The target is a nuclear transport factor 2 family protein from Comamonadaceae, possibly one domain of a longer chain, and the binder is a nanobody. The structures and binding effects described here were all computed, and none was measured.

Target sequence: MIAIDPGAADAVSAAAERLRLAMISPDATLDLLLSDALSYGHSDGKVEGKTDLVTHLLSGRYQFVTIDISDQSVALNDGVAVVRHTLEADTNDAGQPGHVKLKVLGIWQQEGEHWKMLARQAVRLPAP

Starting nanobody: QVQLVESGGGLVQPRGSLRLSCAASGFTFKDYLISWYRQAPGKEREMVSTISGTLGLTNYSDSVKGRFTISRDNAKNTVYLHMNSLKPEDTAVYYCNARYLSPNPWGQGTQVTVSS

This is the structural model for those sequences.
Amino acid sequence: MIAIDPGAADAVSAAAERLRLAMISPDATLDLLLSDALSYGHSDGKVEGKTDLVTHLLSGRYQFVTIDISDQSVALNDGVAVVRHTLEADTNDAGQPGHVKLKVLGIWQQEGEHWKMLARQAVRLPAP
Amino acid sequence: QVQLVESGGGLVQPRGSLRLSCAASGFTFKDYLISWYRQAPGKEREMVSTISGTLGLTNYSDSVKGRFTISRDNAKNTVYLHMNSLKPEDTAVYYCNARYLSPNPWGQGTQVTVSS
């Protein structure tokens, strides 16, 4: 017998963790984790949809070697979750090593039985 | 009620072909990754192939690449595994399953036997 309300915040956090892993090691789970209506904003202001983002992750044009998440918060509003965190990553985009530290806003939407990322915007953290 | 029902197994000679079907009901089929798994006697269940929902991204284990093709027909809520160039080591019970579906029951599977 299924008991009470599932922990929606836990489900969103689990989906976000699966996305973190799929950005490091891209595979078919990206299709599950990203809304078809995705608006993915990079720290330089470029915005991409789902197909372009997935293509670039699979090809290695975007390559995350590590991704470390800190200061994550999840705020739920019905079938929408606002996720904020600090992202620090070693990158190797198209074979060019790099490092980023970003503040990230992620908007997740419940679509059927899945939480999918609908929108994302990252900005670079200012120097202390 | 969630169901995934496998069919199409049978006895086949080496280098032969089979098409397995996985018919699904009780969930929003197009939103899920569907994977084929197989389990030979005395062995752990292993993933064979996966296909994603809307983009149709596919993945194959090294042991079946170039011989097996996964496809899906979302209008019929069905996934297929086209198996060519079959070998005795492909003998197993084949299962399909939807990743991250909850509840996520395993079906009885469909037996594929490749005679040596």
């Amino acid at each position: 017998m299924i008991a009470i309300d599932p922990g929606a915040a836990d489900a969103v956090s689990a989906a976000a963790e699966r996305l973190r892993l799929a950005m490091i090691s891209p595979d078919a789970t990206l299709d599950l984790l990203l809304s078809d209506a995705l608006s993915y904003g990079h720290s330089d202001g470029k915005v991409e949809g789902k197909t372009d983002l997935v293509t670039h992750l699979l090809s290695g044009r975007y390559q995350f070697v590590t991704i470390d998440i800190s200061d994550q918060s999840v705020a739920l509003n019905d079938g929408v979750a606002v996720v904020r965190h600090t992202l620090e990553a070693d990158t190797n985009d198209a074979g060019q090593p790099g490092h980023v530290k970003l503040k990230v806003l992620g908007i997740w939407q419940q679509e059927g039985e899945h939480w999918k990322m609908l929108a994302r915007q990252a900005v670079r953290l200012p120097a202390p | 009620q969630v169901q995934l029902v496998e069919s199409g197994g049978g006895l086949v000679q080496p280098r032969g072909s089979l098409r397995l079907s996985c018919a699904a009901s009780g969930f929003t089929f197009k939103d899920y990754l569907i994977s084929w798994y197989r389990q030979a006697p005395g062995k752990e269940r292993e993933m064979v192939s996966t296909i994603s929902g809307t983009l149709g991204l596919t993945n194959y284990s090294d042991s079946v690449k170039g011989r097996f093709t996964i496809s899906r027909d979302n209008a019929k809520n069905t996934v297929y595994l086209h198996m060519n160039s079959l070998k005795p080591e492909d003998t197993a019970v084949y299962y399909c399953n939807a990743r991250y579906l909850s509840p996520n029951p395993w079906g009885q599977g469909t037996q594929v036997t490749v005679s040596s």

Numbering is sequential along each chain, without an antibody scheme. The site on the target combined a helical surface, including Ala28, Thr29, Asp31, Leu32, Lys50 and Val54, with loop residue Asp36 and a hairpin running from Glu111 to Lys116. Each round made replacements in the best nanobody so far, the parent.

## Round 1: L33S/L55E

The binder's Leu33, in CDR1, packed against target Ala28, Thr29 and Leu32. Its Leu55, in CDR2, lay against target Asp31, Lys50 and Val54, with a backbone hydrogen bond to that aspartate. With L33S/L55E, binding was expected to decrease relative to the parent. No reliable pose emerged. Both replacements removed hydrophobic surface, and the glutamate may also have been repelled by target Asp31.

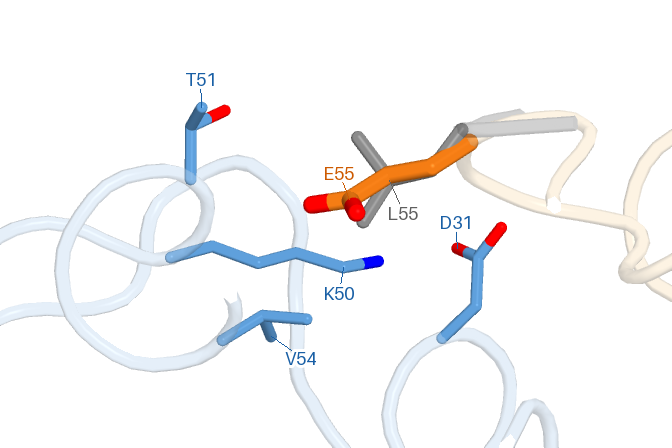
L55E laid onto the parent's pose near target Asp31, Lys50 and Val54, with the old side chain gray, the new one orange and target residues blue. The close-ups each come from a single predicted structure, whose polar contacts are dashed; some don't hold up in repeat predictions, and the text doesn't count them.

## Round 2: T28S

The binder's Thr28, in CDR1, had no lasting contact with the target. Carrying T28S, the nanobody was predicted to outbind the parent, and it became the new parent. The serine made no steady contact either, so the interface did not explain the gain.

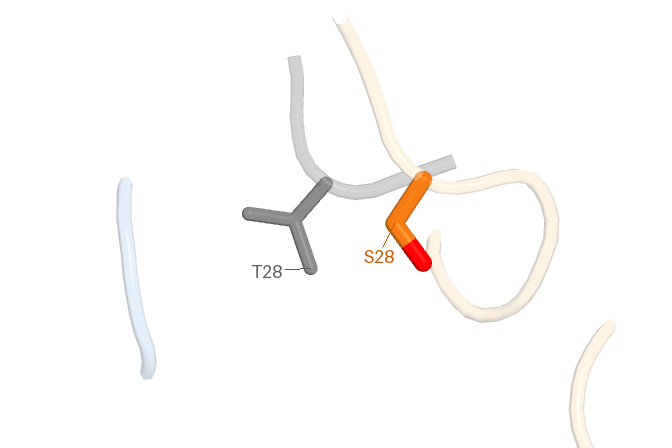
T28S, with no target residue near enough to draw.

## Round 3: R99S

The binder's Arg99, in CDR3, only grazed target Thr29 and Leu32. R99S made the nanobody a better predicted binder and was kept. Ser99 just brushed target Leu32, while the backbone of binder Asp31 gained a hydrogen bond to target His114. Removing a long, little-used side chain may have let CDR1 settle closer.

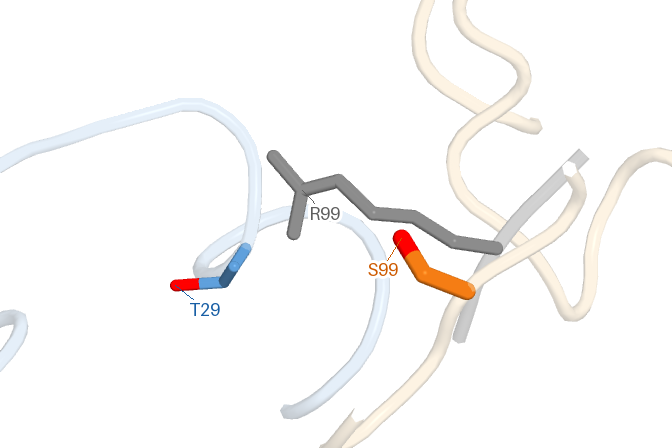
R99S beside target Thr29.

## Round 4: L33A/L57F/S99A

In the binder, Leu33 rested on target Ala28 and Leu32, CDR2's Leu57 on target Ala28 and Leu58, and Ser99 lightly on target Leu32. L33A/L57F/S99A made predicted binding much weaker. The complex could not be modelled with confidence. Lost packing at 33 or crowding at 57 were plausible causes, but could not be separated.

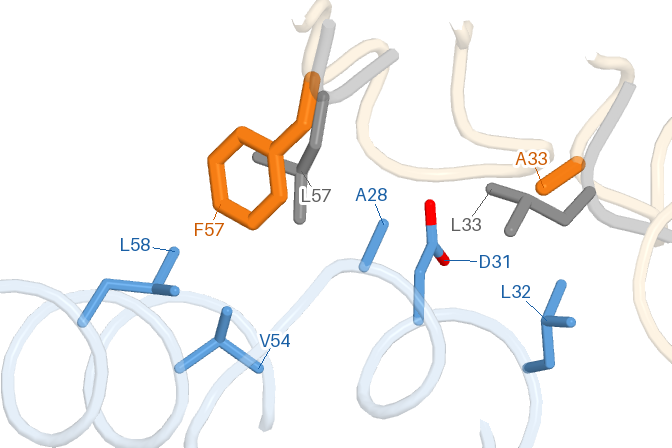
L57F and L33A laid onto the parent's pose, near target Ala28, Leu32 and Leu58.

## Round 5: G53D/L57F

The binder's Gly53, in CDR2, hydrogen-bonded through its backbone to target Asp31, and Leu57 sat against target Ala28 and Leu58. After G53D/L57F, the computed affinity was far lower. There was no dependable pose. A carboxylate beside target Asp31 would probably be repelled, although the phenylalanine, shared with the previous round, could also have been responsible.

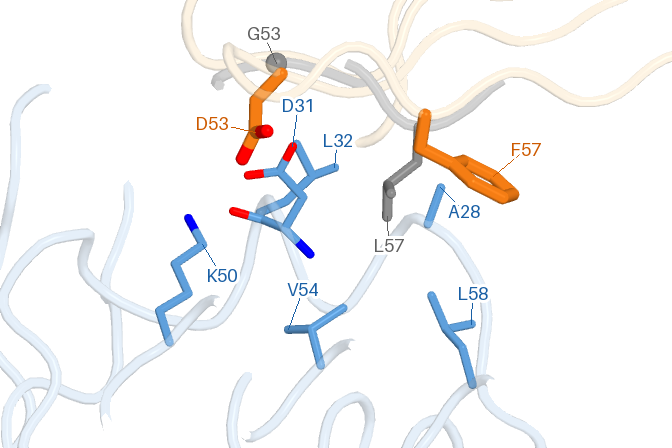
L57F and G53D laid onto the parent's pose, near target Ala28, Asp31 and Leu58.

## Round 6: L33F

This replacement acted alone on the binder's Leu33, which covered target Ala28 and Leu32. The modelled grip of the L33F variant loosened sharply. Its placement on the target was uncertain. Phenylalanine preserves hydrophobic character, so I suspect the rigid ring fitted poorly among this parent's surrounding residues.

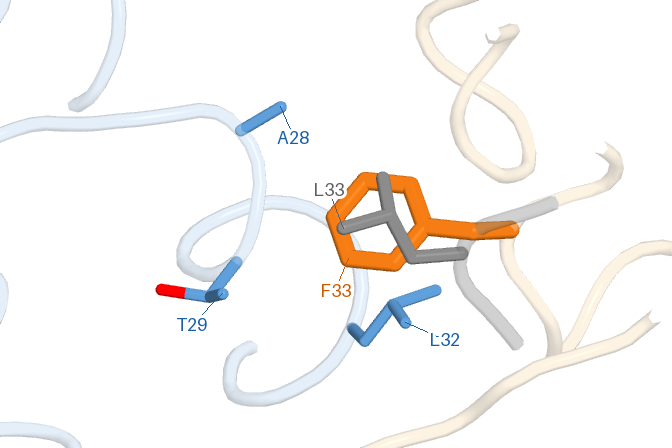
L33F with target Ala28, Thr29 and Leu32.

## Round 7: D31T/S52D

The binder's Asp31, in CDR1, formed a salt bridge with target Lys116 and a backbone hydrogen bond to target His114. Its Ser52, in CDR2, packed against and hydrogen-bonded to the target's own Asp31. With D31T/S52D, binding was expected to fall far below the parent's. No convincing pose remained. Threonine could not keep the salt bridge, and the new aspartate would face another acid, so either could have hurt.

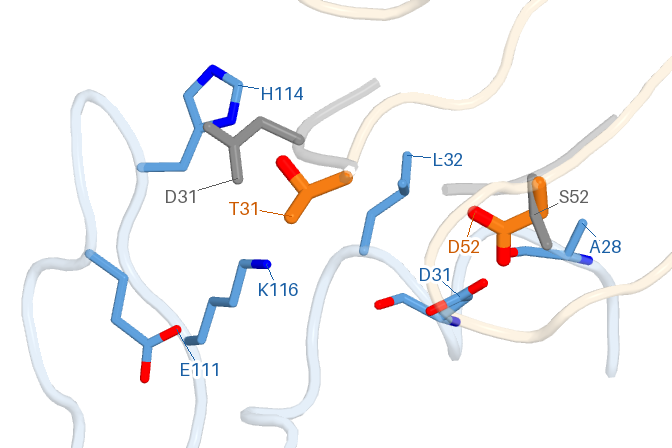
D31T and S52D laid onto the parent's pose, near target Asp31, His114 and Lys116.

## Round 8: Y100L

The binder's Tyr100, in CDR3, packed against target Leu32, Leu33 and His114 and hydrogen-bonded to the backbone of target Trp115. With Y100L, the nanobody was predicted to underperform the parent badly. It had no well-defined binding position. Leucine lacks both the broad ring and the hydroxyl, suggesting that hydrophobicity alone was insufficient here.

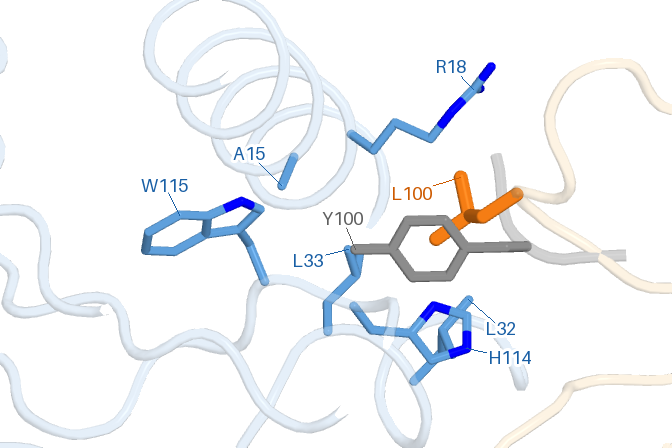
Y100L among target Leu32, Leu33, His114 and Trp115.

## Round 9: K30R/T54K

The binder's Lys30, in CDR1, skimmed target Leu32 and Lys116. Its Thr54, in CDR2, hydrogen-bonded to target Asp31, Asp36 and Lys50, also packing against Asp36. K30R/T54K made the nanobody a far poorer predicted binder. The pose was unreliable. Lysine might seem suited to two aspartates, but it probably disrupted the compact hydroxyl network and brought positive charge near target Lys50. The arginine's share was unknown.

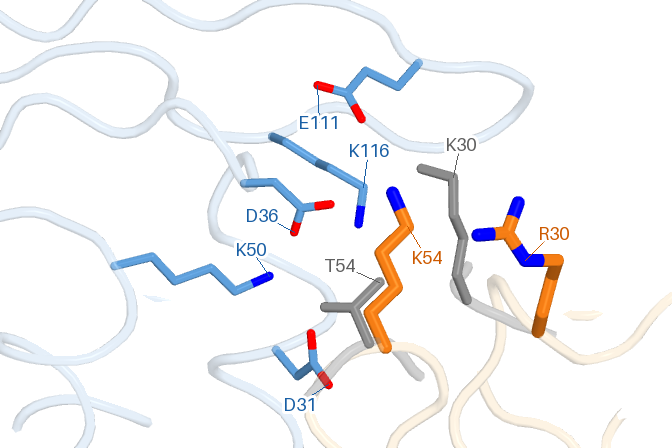
T54K and K30R with target Asp31, Asp36, Lys50 and Lys116.

## Round 10: L33N/L55K/Y100R

Three packing residues of the binder changed: Leu33 on target Ala28 and Leu32, Leu55 on target Asp31, Lys50 and Val54, and Tyr100 on target Leu32, Leu33 and His114. L33N/L55K/Y100R made computed binding much weaker. No credible complex resulted, probably because polar or charged groups replaced so much hydrophobic surface at once.

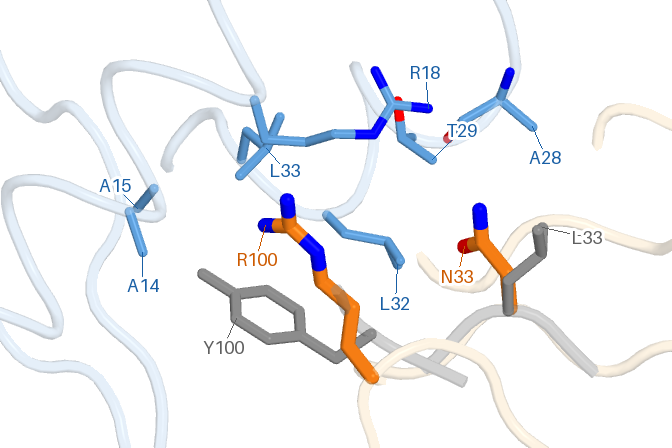
Y100R and L33N laid onto the parent's pose, near target Arg18, Ala28, Leu32 and Leu33.

## Round 11: D31N/L55I

The binder's Asp31 engaged target His114 and Lys116, while Leu55 lay against target Asp31, Lys50 and Val54. After D31N/L55I, the predicted affinity was far lower. Even these conservative replacements left no trustworthy pose. Asparagine removed the salt bridge's negative charge, and isoleucine branches closer to a backbone that hydrogen-bonded to the target. Either might have mattered.

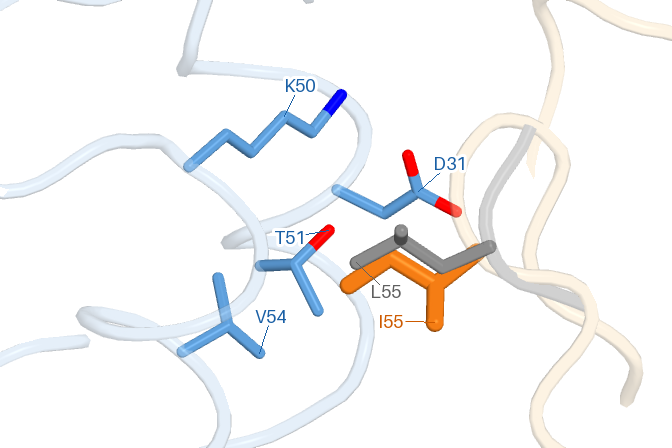
L55I laid onto the parent's pose, near target Asp31, Lys50 and Val54.

## Round 12: L57P/Y100D

The binder's Leu57 contacted target Ala28 and Leu58, and Tyr100 reached from target Leu32 across to His114 and Trp115. The modelled grip of the L57P/Y100D variant slackened greatly. The nanobody could not be placed reliably. Proline may have distorted CDR2, while aspartate put a short, charged group where a ring had packed.

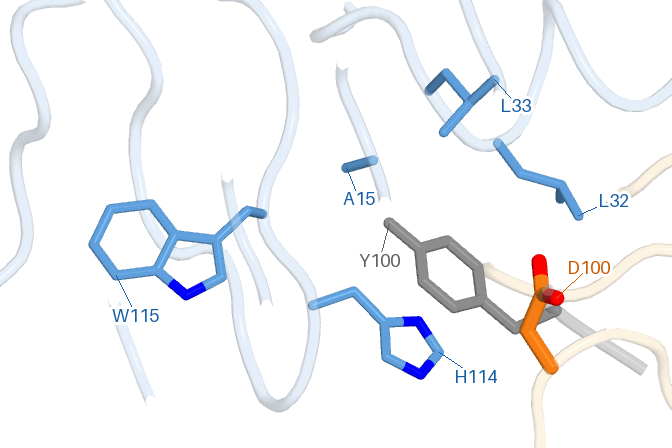
Y100D laid onto the parent's pose, near target Leu32, Leu33, His114 and Trp115.

## Round 13: L33M/N104G

The binder's Leu33 packed against target Ala28 and Leu32, while Asn104, in CDR3, had no steady contact. With L33M/N104G, binding was expected to increase, and this variant became the parent. Met33 touched target Thr29 as well as Ala28 and Leu32. Binder Tyr32 gained a hydrogen bond to target His114, and the backbone of binder Gly56 gained one to target Asp31. Flexible methionine may have fitted the patch better, though Gly104, still out of contact, could have helped through loop shape.

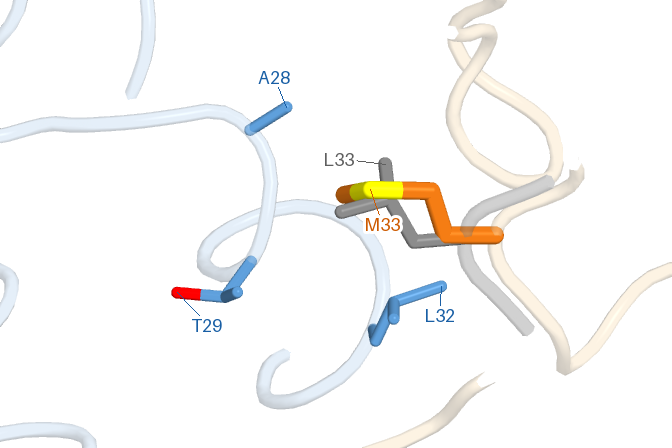
L33M against target Ala28, Thr29 and Leu32.

## Round 14: M33F/I34L/S102K

The binder's Met33 covered target Ala28, Thr29 and Leu32, whereas Ile34 in CDR1 and Ser102 in CDR3 made no lasting contact. Carrying M33F/I34L/S102K, the nanobody was predicted to outbind the parent, and all three replacements were kept. Phe33 packed against the same three residues, Leu34 and Lys102 stayed out of steady contact, and binder Tyr100 lost its hydrogen bond to the backbone of target Trp115.

The contacts did not explain the gain. Since phenylalanine had fared badly in round 6, the replacements at binder positions 34, 102 or 104 may have helped accommodate it.

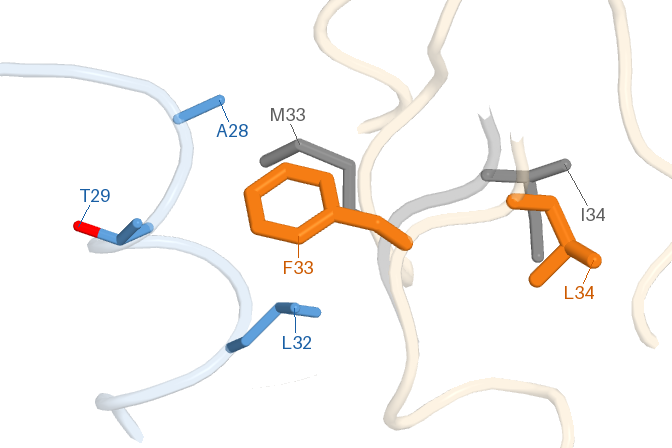
M33F and I34L with target Ala28, Thr29 and Leu32.

## Round 15: Y32W

The binder's Tyr32, in CDR1, both packed against and hydrogen-bonded to target His114. Y32W made the nanobody a far poorer predicted binder. Trp32 only grazed target Leu32 and His114. Binder Leu101 picked up packing on target Leu32, but binder Ser28 lost a backbone hydrogen bond to target Glu113. The bulkier ring, lacking the hydroxyl, probably shifted CDR1 against the hairpin.

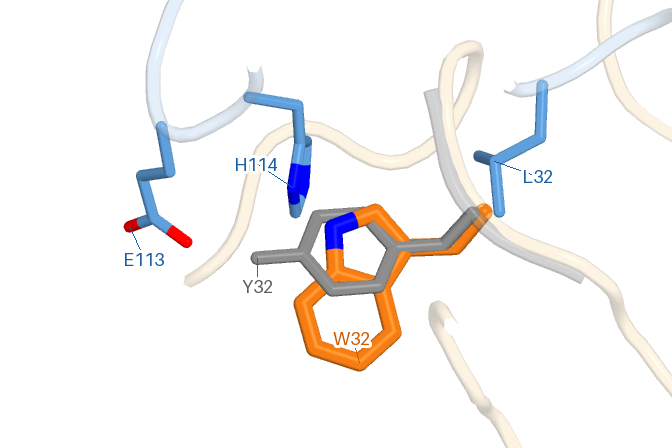
Y32W near target Leu32, Glu113 and His114.

## Round 16: D31E

The binder's Asp31 packed and formed a salt bridge with target Lys116, and bonded through its backbone to target His114, though it sat near the like charge of target Glu111. D31E made predicted binding much weaker. Glu31 hydrogen-bonded to target His114 and the backbones of Glu113 and His114, but the salt bridge was gone. Binder Tyr32 and Gly56 also lost their hydrogen bonds. Added packing of binder Leu57 on target Leu58, and relief of a like-charge approach between binder Lys30 and target Lys116, did not compensate. Side-chain length apparently mattered even with the charge preserved.

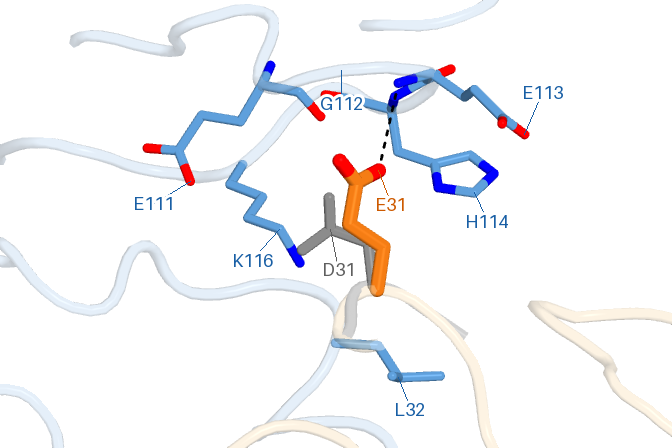
D31E near target Glu111, Glu113, His114 and Lys116.

## The final design

The best design came from round 14 and carried T28S/L33F/I34L/R99S/S102K/N104G. It was predicted to bind far better than the starting nanobody, with a confidently modelled interface.

Final nanobody: QVQLVESGGGLVQPRGSLRLSCAASGFSFKDYFLSWYRQAPGKEREMVSTISGTLGLTNYSDSVKGRFTISRDNAKNTVYLHMNSLKPEDTAVYYCNASYLKPGPWGQGTQVTVSS

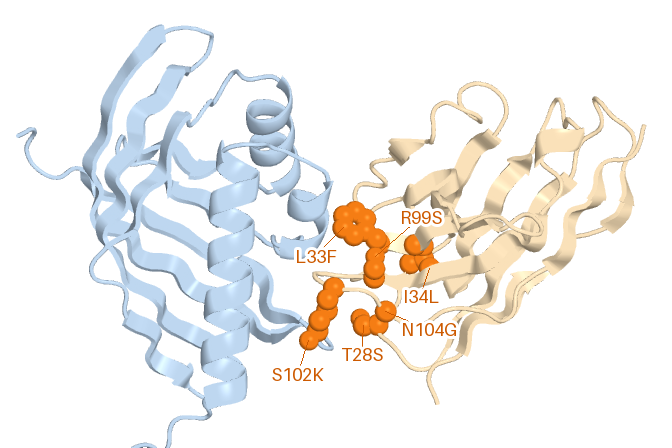
The final complex, with the target pale blue, the binder pale orange and side chains that differ from the start as orange spheres.

## What the target wants

At the target's hairpin, the predictions favored binder Asp31 for the salt bridge to Lys116 and binder Tyr32 for packing and hydrogen bonding to His114. On target Ala28, Thr29 and Leu32, they favored a sizeable hydrophobic residue at binder position 33, with phenylalanine suitable only in the later background. Binder Tyr100 spanned target Leu32 and His114, and serine was preferred to arginine at binder position 99.

Around target Asp31, they favored retaining the binder's Ser52 to Gly56 loop, with its small hydrogen-bonding residues and Leu55, followed by Leu57 on target Ala28. That evidence was less direct, since CDR2 replacements always came in combinations.

The predictions argued against new charges in that loop, small or polar residues at binder position 33, loss of the ring at 100, and even modest enlargement at 31 or 32.